The starting design is an antibody Fv set against subunit F of the Na(+)-translocating NADH-quinone reductase from Bacteroidota.

Target sequence: MNIVGRELEADGFEFMAVNSKPKKNPQFMCLKEKKLHFIVVRNVVYPKNPRAYDTVFMKKMKENAEKFEARAYYAGVGLSNATDQKLPVSLNEDYVVDYDGLIEV

Starting Fv: VH: EVQLQQSGTVLARPGASVKMSCEASGYTDEMLFFHWVKQRPGQGLEWIGAIEFENGFISYIQKFKGKAKLTAVTSTTSVYMELSSLTNEDSAVYYCTLRQIRYIEFYWGQGTLVTVSA VL: EIVLTQSPVTLSVTPGDSVSLSCRASRDVFESFHWFQQTSHESPRLLIKYADELMSGIPSRFSGSGSGTDFTLSINSVETEDFGMYFCQQGRFGSATFGGGTKLEIK

Computed backbone of the complex, before any changes:
């Protein structure tokens, strides 16, 4: 289950498109209050900062969104091993999520 | 006025493929979502999938993955649906619909009748 | 997956009767919920968008209400052109799921 998707559902967003494939962007195209949102989601493994995004890529995403009068957002989801942050993160082990919402770009 | 023109009736044999088209005109929104809907005689409406032109988004309901293939041609604002490995269960009217984001309206094509028989 | 359940399946009425058609979603769709009419051998047409917004050109005897999971389409004083199929649809989750339909028929 995608934590960003659950947040969007809870906040009353209407999903126009949801893309789970890693090579397709944005991951979400959503409406709220008649405003279109393009949301790029990235899973970021500790020690990398989940709030630091690729500024060159996100500038291009913002420009694409503006063609459709949409706003572009970044959602960084930090992941770390629940037992020891220095250990790798895997699907078979407990992990901690560091997610602080959408950042408008 | 928004209009969706669909291709004509198809008669096909089991095992064949069919490709049908839907061309839009009169729209004012640049973000266009085309949806395909199946309706067997005397039955309800069944959503197949959707395609969005500019960002290349395509989705299908699980039942139609591998069965339906959606493509688009932006220069003519046309979408296509190809159905493969046809069986009698594929005999239906297929509608394309268009959702414009800014106007939040749904437009329907006239439908394409597909009949599959031996 | 999201399921939309319409009731009743068939509603038999005399012209002039007032009726209500029900649709229930298995998940919260907020107001992303639409009603379509399909009269004999034609494409469906949109009657009401976002639960209660009547489309231009649709008679005022049609109205919609509800939010979340429970939605109602009302027709005050059914006319002969109103007989046919009525479908609800949710648009919140990227798919365009339809209910099974309610047939409105002359008694």
């Amino acid at each position: 289950m995608n934590i960003v998707g659950r947040e969007l559902e809870a906040d009353g967003f209407e999903f126009m498109a949801v893309n789970s494939k890693p090579k397709k962007n944005p991951q979400f195209m959503c409406l709220k209050e008649k405003k279109l949102h393009f949301i790029v989601v990235r899973n970021v493994v500790y020690p990398k900062n989940p709030r630091a995004y690729d500024t060159v890529f996100m500038k291009k995403m913002k420009e694409n969104a503006e063609k459709f009068e949409a706003r572009a957002y970044y959602a960084g989801v930090g992941l770390s091993n629940a037992t020891d942050q220095k250990l790798p993160v895997s699907l078979n082990e407990d992990y901690v999520v560091d997610y602080d919402g959408l950042i408008e770009v | 006025e928004v209009q969706l023109q669909q291709s004509g009736t198809v008669l096909a044999r089991p095992g064949a493929s069919v490709k049908m088209s839907c061309e839009a005109s009169g729209y004012t929104d640049e973000m266009l979502f085309f949806h395909w809907v199946k309706q067997r005689p005397g039955q309800g409406l069944e959503w197949i999938g959707a395609i969005e032109f500019e960002n290349g988004f395509i989705s299908y309901i699980q039942k139609f993955k591998g069965k339906a293939k959606l493509t688009a041609v932006t220069s003519t604002t046309s979408v296509y649906m190809e159905l493969s490995s046809l069986t009698n269960e594929d005999s239906a009217v297929y509608y394309c619909t268009l959702r414009q984001i800014r106007y939040i309206e749904f437009y329907w094509g006239q439908g394409t009748l597909v009949t599959v028989s031996a | 997956e999201i399921v939309l359940t319409q009731s009743p399946v068939t509603l038999s009425v005399t012209p002039g009767d007032s009726v209500s058609l029900s649709c229930r979603a298995s998940r919260d769709v907020f107001e992303s919920f639409h009603w379509f009419q399909q009269t004999s051998h034609e494409s469906p047409r949109l009657l009401i968008k976002y639960a209660d917004e009547l489309m231009s050109g649709i008679p005022s005897r049609f109205s919609g209400s509800g939010s979340g999971t429970d939605f109602t389409l009302s027709i005050n004083s059914v006319e002969t052109e109103d007989f046919g199929m009525y479908f609800c649809q949710q648009g919140r989750f990227g798919s365009a799921t339809f209910g099974g339909g309610t047939k409105l028929e002359i008694k």

Numbering runs sequentially along each chain, and residues without a chain label are the target's. The light chain lies along Glu9 to Phe15, pairing its backbone with the strand at Phe15. The heavy chain covers a hydrophobic patch of Met16, Met29, Leu31, Leu36, Phe38 and Phe68. Between them, Glu14 is held by heavy-chain Arg99 and light-chain Ser32 and Tyr50. Every structure and binding effect here is a model's prediction, presumably reasonable but never measured.

## Round 1

We begin with heavy-chain Arg102Lys + light-chain Asp52Ser + Gly94Pro. The arginine pairs with Glu69, the aspartate has no steady contact, and the glycine hydrogen-bonds to the Phe15 backbone. Provided these substitutions are present, the binder's hold is predicted to tighten, so this becomes the running best. The lysine keeps the salt bridge and the serine stays idle. The proline cannot donate a backbone hydrogen bond but rests against Phe15 and Ala17, plausibly a favorable trade.

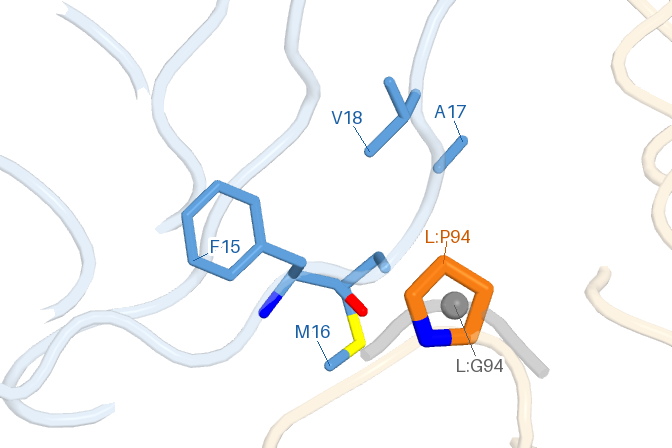
Light-chain Gly94Pro beside Phe15 and Ala17, with the old residue gray, the new one orange and the target blue. Only one of the repeated predictions is pictured each time, with dashes for its possible hydrogen bonds; the text counts only contacts that most of the models share.

## Round 2

Heavy-chain Phe33Glu + Lys102Tyr + light-chain Arg27Tyr replaces residues touching Met16, Glu69 and Glu9, respectively. With these, the modelled grip is far worse, and no reliable pose emerges. Putting a charge against methionine and removing the salt bridges could each contribute.

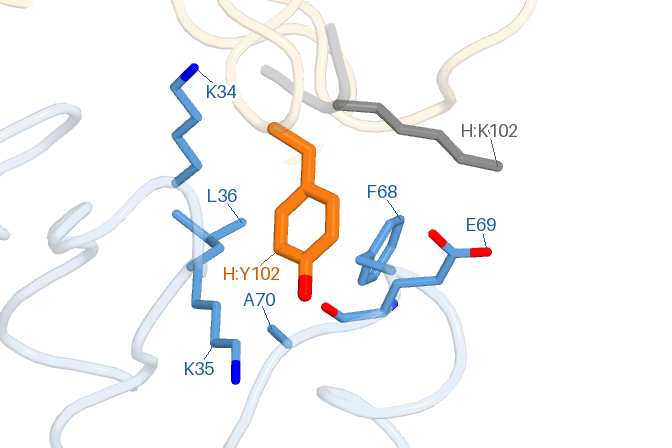
Heavy-chain Lys102Tyr, overlaid on the earlier pose, near Lys34, Leu36 and Glu69.

## Round 3

Next is heavy-chain Asn55Phe + light-chain Gly91Ser + Arg92Asn. The asparagine touches Met29, and the glycine grazes Glu14 and Met16. The arginine lies against Gly12 and hydrogen-bonds to the backbone of Glu9, Phe13 and Phe15. Bottom line: predicted binding is about the same, and the running best stays. The phenylalanine spreads across Pro26, Met29, Phe38, Asn64 and Phe68, and the serine bonds to Glu14 as light-chain Ser32 lets go. The new asparagine loses Glu9 and Gly12, so gains and losses may cancel.

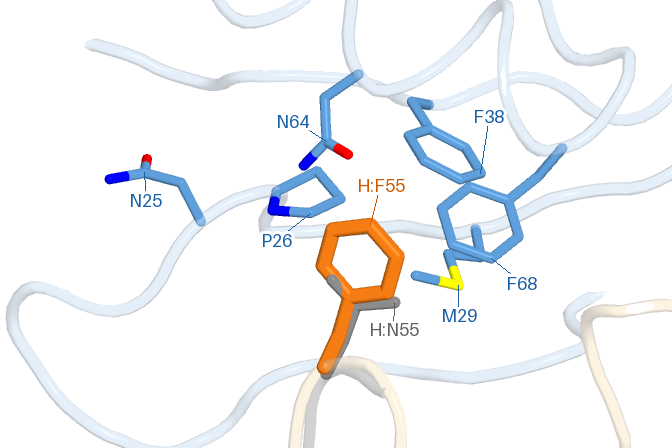
Heavy-chain Asn55Phe among Pro26, Met29, Phe38 and Phe68.

## Round 4

Heavy-chain Phe33Ala + light-chain Phe93Pro removes one ring from Met16 and another from Glu9 and Phe15. The thing to know is that the computed interaction weakens greatly, leaving no dependable pose. Lost packing is a likely cause, and proline may also distort the strand-pairing loop.

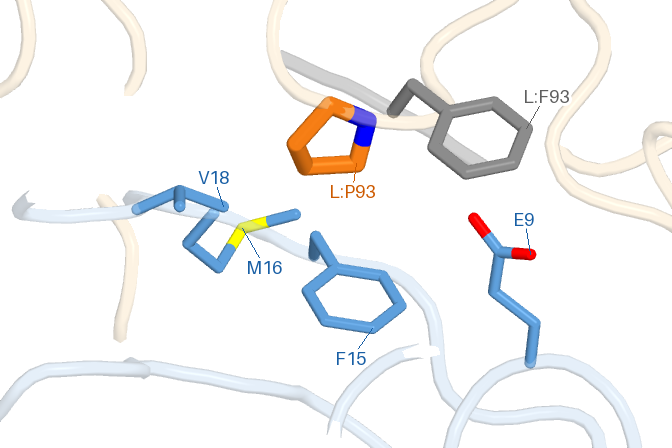
Light-chain Phe93Pro near Glu9 and Phe15.

## Round 5

In heavy-chain Leu32Thr + Arg99Leu + light-chain Ser32Phe, the original leucine has no steady contact, the arginine pairs with Glu14 and touches Met16, and the serine hydrogen-bonds to Glu14. When introduced, these severely impair predicted binding, and the model cannot place the Fv confidently. Surrounding a carboxylate with hydrophobic groups in place of polar partners is probably costly.

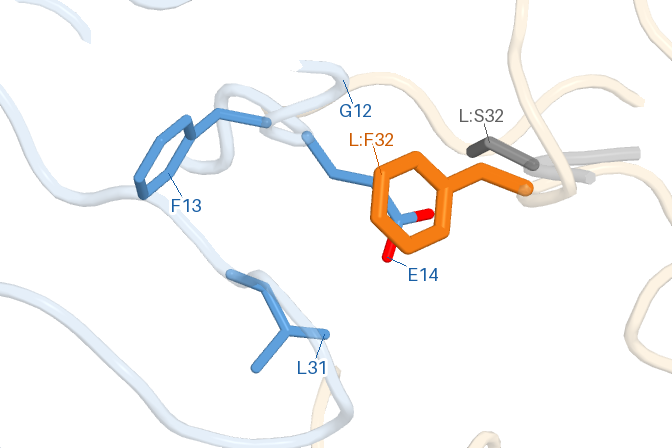
Light-chain Ser32Phe, overlaid on the earlier pose, beside Glu14.

## Round 6

Heavy-chain Ile58Leu + light-chain Tyr50Trp + Arg92Thr changes a residue without steady contact, a Glu14 partner and the arginine along Glu9 to Phe15. Provided these are present, the hold is expected to loosen. The pose shifts: the leucine pairs backbones with Val18, and the tryptophan keeps a Glu14 bond while reaching Lys34. The threonine only grazes the target, and heavy-chain Glu30 and Glu54 leave Phe68, losses that apparently outweigh the gains.

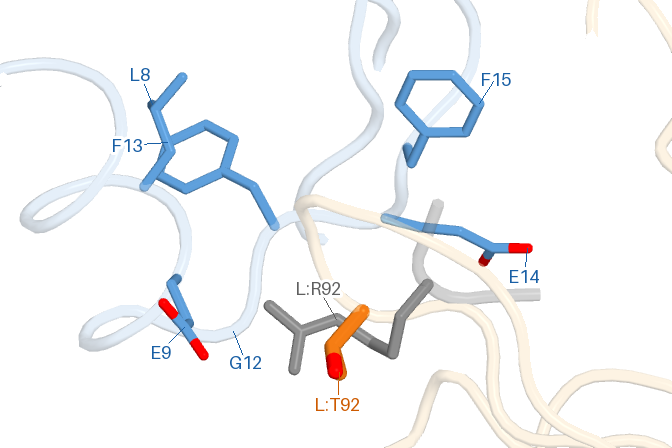
Light-chain Arg92Thr alongside Glu9, Gly12, Phe13 and Phe15.

## Round 7

Heavy-chain Asn55Gly + light-chain Arg27Thr + Arg92Ser shortens a residue touching Met29 and both arginines that engage Glu9. With these, the binder is predicted to grip far worse, without a trustworthy pose. Leaving Glu9 with neither arginine may be the reason.

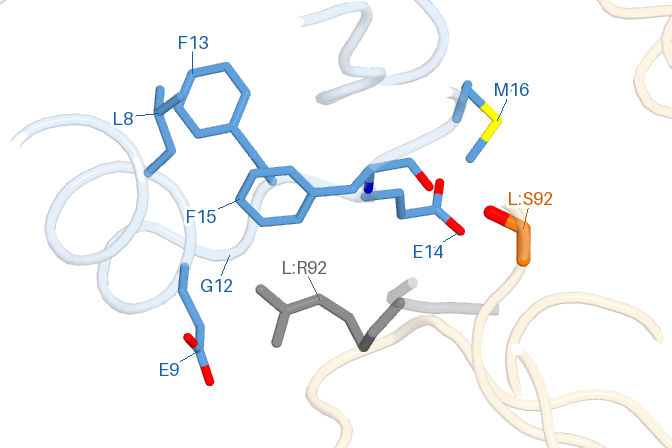
Light-chain Arg92Ser, overlaid on the earlier pose, near Glu9 and Phe13.

## Round 8

Heavy-chain Asn55Asp + Gly56Pro + Ile101Leu alters the Met29 contact, a glycine without steady contact, and an isoleucine against Met16, Leu31 and Leu36. Bottom line: poorer predicted binding. The aspartate trades Met29 for a salt bridge with Lys24, the leucine loses Leu31, and the proline adds no contact. An exposed ion pair may repay lost packing poorly.

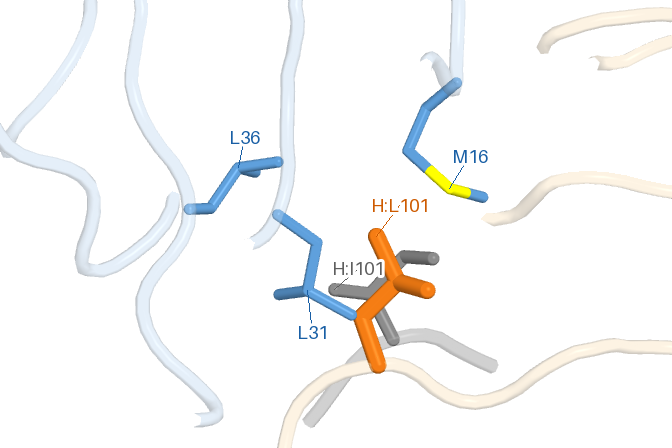
Heavy-chain Ile101Leu among Met16, Leu31 and Leu36.

## Round 9

Now comes heavy-chain Phe57Leu + Ile58Met + light-chain Tyr50Arg. The phenylalanine covers Ala17 to Asn19 and Met29, the isoleucine has no steady contact, and the tyrosine bonds to Glu14. The thing to know is that the modelled interaction weakens sharply. The leucine leaves Ala17 and Val18 for Asn25 and Pro26, and the methionine merely brushes Val18. The arginine finds no lasting partner, suggesting that complementary charge needs the right geometry.

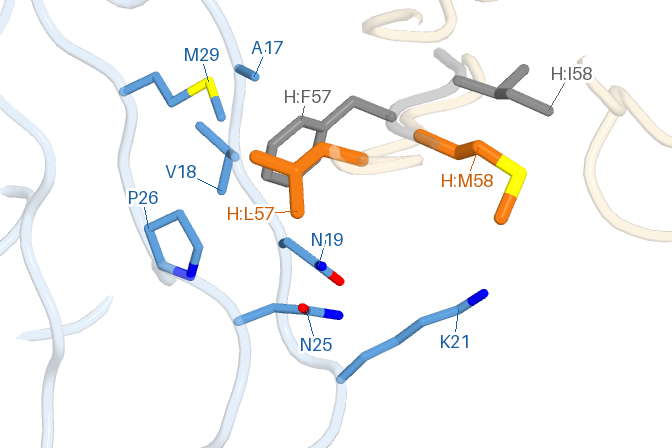
Heavy-chain Phe57Leu + Ile58Met near Val18, Asn19, Pro26 and Met29.

## Round 10

Heavy-chain Asp29Ser + Asn55Phe changes an aspartate without steady contact and the asparagine against Met29. When introduced, the pair improves predicted binding and becomes the running best. The ring again covers Pro26, Met29, Phe38, Asn64 and Phe68, and heavy-chain Phe57 gains Pro26. Burying this largely hydrophobic surface is the likeliest explanation, though the serine, still without a contact, could help indirectly.

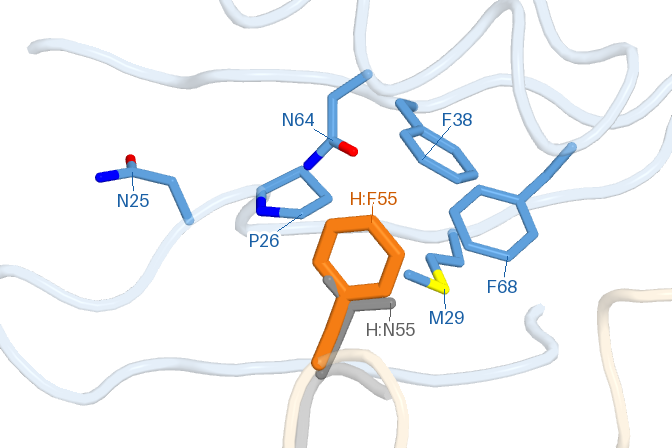
Heavy-chain Asn55Phe with Pro26, Met29, Phe38, Asn64 and Phe68.

## Round 11

Heavy-chain Glu30Ser + Arg99Glu + light-chain Arg92Asn affects a faint Phe68 contact, the Glu14 salt bridge and the contacts along Glu9 to Phe15. Provided these are present, the computed hold loosens drastically, and the pose becomes uncertain. Repulsion between the new glutamate and Glu14 is the natural suspect.

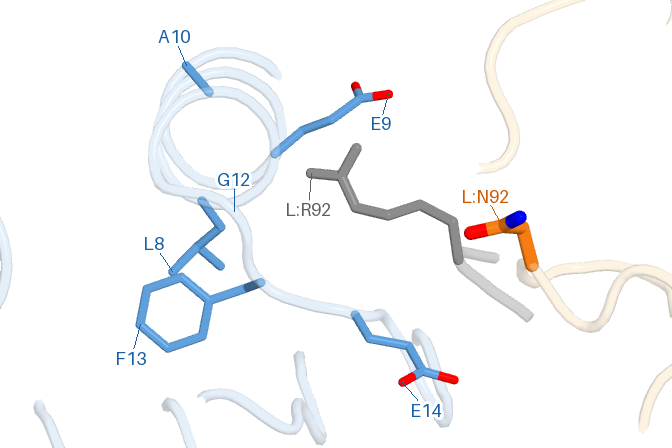
Light-chain Arg92Asn near Glu9, Gly12 and Phe13.

## Round 12

Light-chain Gly91Ser + Arg92Asn returns on its own, replacing the glycine grazing Glu14 and Met16 and the arginine along Glu9 to Phe15. With this pair, the predicted grip is worse. The serine bonds to Glu14, but light-chain Ser32 stops doing so. The asparagine keeps its backbone bonds to Phe13 and Phe15 yet gives up Glu9 and Gly12. This supports the idea that the pair cancels a heavy-chain gain in round 3.

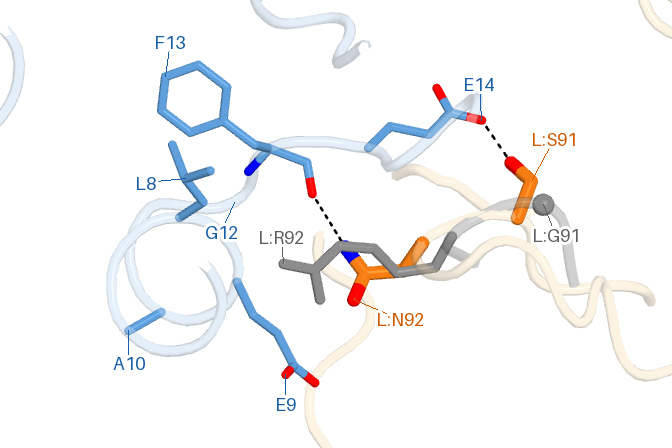
Light-chain Gly91Ser + Arg92Asn beside Glu9, Phe13 and Glu14.

## Round 13

Heavy-chain Glu30Gly + Phe55Asn + Ile101Phe changes the faint Phe68 contact, the ring spanning Pro26 to Phe68, and the isoleucine against Met16, Leu31 and Leu36. Bottom line: poorer modelled binding. The glycine and new phenylalanine keep their predecessors' neighbors, while the asparagine retains only Met29 and Asn64. Uncovering that patch probably accounts for the decline.

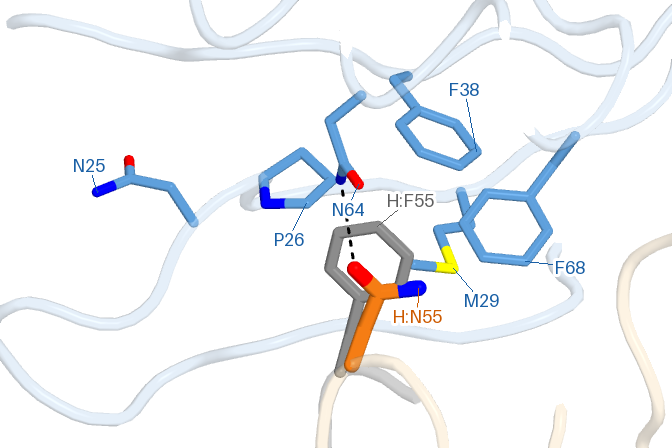
Heavy-chain Phe55Asn among Pro26, Met29, Asn64 and Phe68.

## Round 14

Heavy-chain Glu54Phe + light-chain Arg92Asn replaces a glutamate against Phe68 and the arginine along Glu9 to Phe15. The thing to know is that the predicted interaction is much weaker. The ring still meets Phe68, but the asparagine only skims Glu14 and Phe15. Light-chain Phe93 takes over the Phe15 backbone bond and leaves Glu9, suggesting that the loop has slipped.

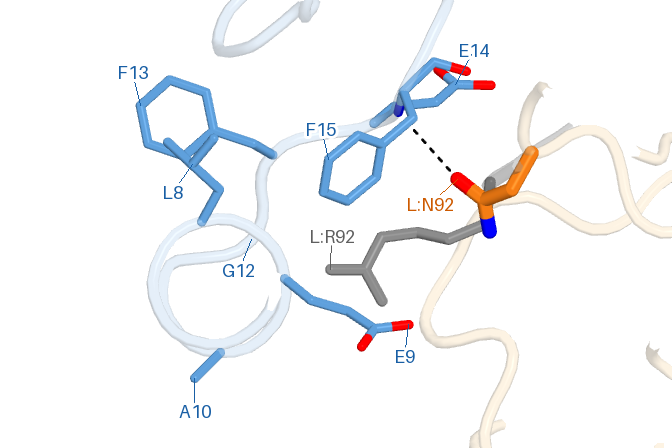
Light-chain Arg92Asn near Glu9, Glu14 and Phe15.

## Round 15

Heavy-chain Phe55Asp + Arg99Gly + Ile101Leu alters the ring over Met29 and Phe38, the Glu14 salt bridge and the packing against Met16, Leu31 and Leu36. When introduced, these badly impair computed binding, with no convincing pose. The hydrophobic patch and Glu14 both lose partners, and either could be responsible.

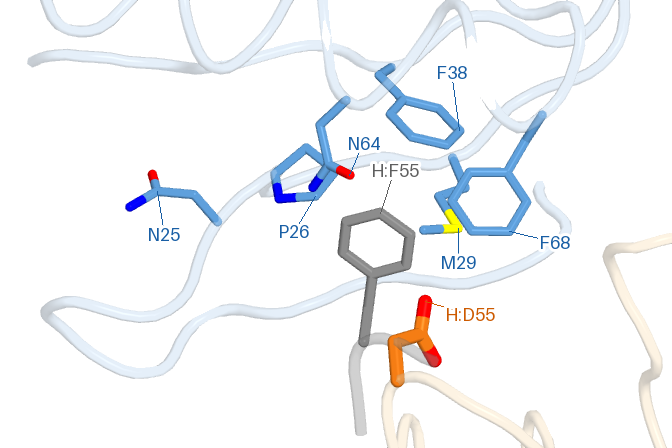
Heavy-chain Phe55Asp, overlaid on the earlier pose, near Met29, Phe38 and Phe68.

## Round 16

In heavy-chain Lys102Tyr + light-chain Tyr50Leu + Arg92Lys, the old lysine now scarcely reaches Glu69, the tyrosine bonds to Glu14, and the arginine follows Glu9 to Phe15. Provided these are present, the predicted hold stays about level, and the running best stands. The new tyrosine contacts Leu31, Lys34 to Leu36 and the Phe68 backbone, perhaps offsetting the leucine's lost Glu14 bond. The new lysine preserves the arginine's hydrogen bonds.

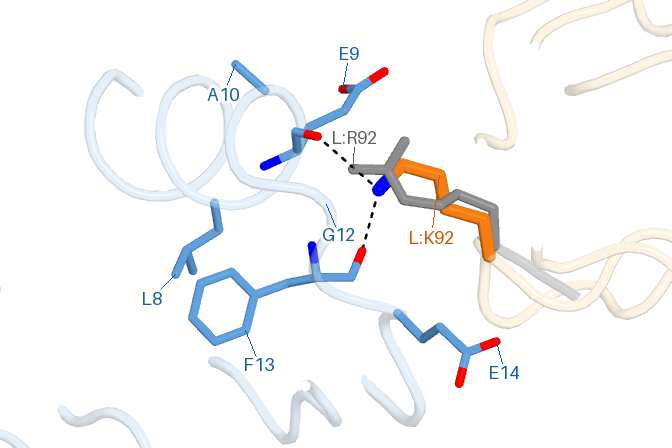
Light-chain Arg92Lys alongside Glu9, Gly12 and Phe13.

## Round 17

Heavy-chain Ile101Val + light-chain Gly91Ser + Arg92Met changes the isoleucine against Met16, Leu31 and Leu36, the glycine grazing Glu14, and that same arginine. With these, the binder is predicted to grip better, giving a new running best. The valine touches only Leu36, and the serine takes over the Glu14 bond from light-chain Ser32. The methionine keeps the Phe15 backbone bond and lies along Glu9, Gly12 and Phe13, suggesting that length matters more than charge here. The contacts alone do not explain the gain.

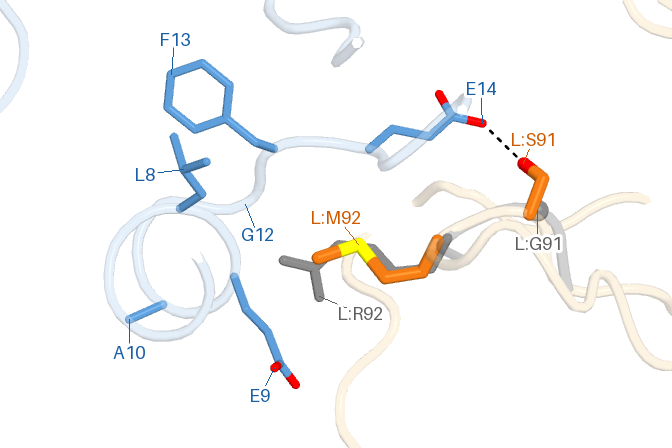
Light-chain Gly91Ser + Arg92Met beside Glu9, Gly12, Phe13 and Glu14.

## Round 18

Heavy-chain Phe33Met + Glu54Phe + light-chain Met92Asn replaces residues against Met16 and Met29, against Phe68, and along Glu9 to Phe15, respectively. Bottom line: poorer predicted binding. The new methionine loses Met29, and the asparagine keeps only the Phe15 backbone bond. The new ring meets Asn64 and Phe68, but heavy-chain Phe55 leaves Met29 and Phe68, so the neighboring rings may compete.

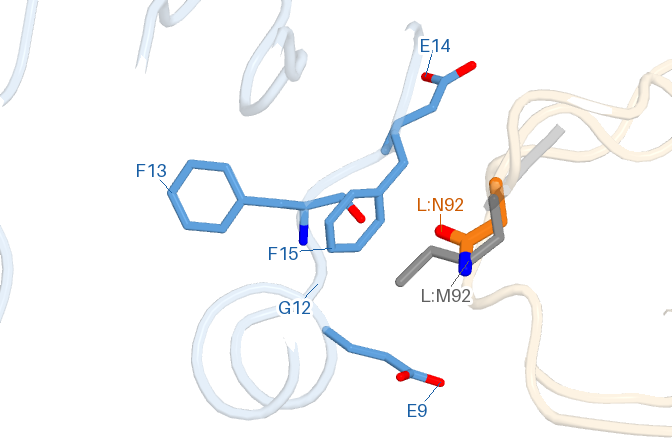
Light-chain Met92Asn near Glu9, Phe13 and Phe15.

## What the target wants

The overall best is the round 17 design, predicted to bind far better than the start, with a confidently modelled interface. It carries heavy-chain Asp29Ser + Asn55Phe + Ile101Val + Arg102Lys and light-chain Asp52Ser + Gly91Ser + Arg92Met + Gly94Pro.

Final Fv: VH: EVQLQQSGTVLARPGASVKMSCEASGYTSEMLFFHWVKQRPGQGLEWIGAIEFEFGFISYIQKFKGKAKLTAVTSTTSVYMELSSLTNEDSAVYYCTLRQVKYIEFYWGQGTLVTVSA VL: EIVLTQSPVTLSVTPGDSVSLSCRASRDVFESFHWFQQTSHESPRLLIKYASELMSGIPSRFSGSGSGTDFTLSINSVETEDFGMYFCQQSMFPSATFGGGTKLEIK

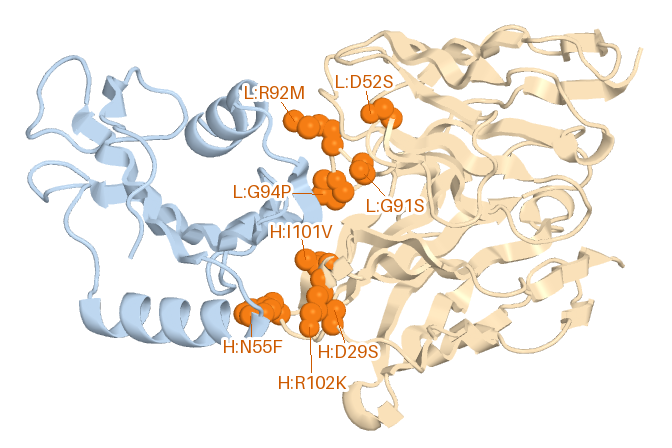
The final complex, with the target pale blue, the binder pale orange and the side chains changed from the start as orange spheres.

Because the substitutions come in groups, each position's role is an inference. The predictions favor phenylalanines at heavy-chain 33, 55 and 57, covering the surface around Met16, Pro26, Met29, Phe38 and Phe68, and a compact hydrophobic residue at heavy-chain 101 against Leu36. They favor polar partners for the target's acids: heavy-chain Arg99 and light-chain Tyr50 and Ser91 for Glu14, and light-chain Arg27 for Glu9. Along the Phe15 strand, they favor a long side chain at light-chain 92 with its backbone pairing intact, followed by phenylalanine and proline.

The predictions argue against short polar residues at light-chain 92, acids facing the hydrophobic patch and an extra ring at heavy-chain 54. Above all, they argue against replacing heavy-chain Arg99, since every variant lacking it loses its predicted pose.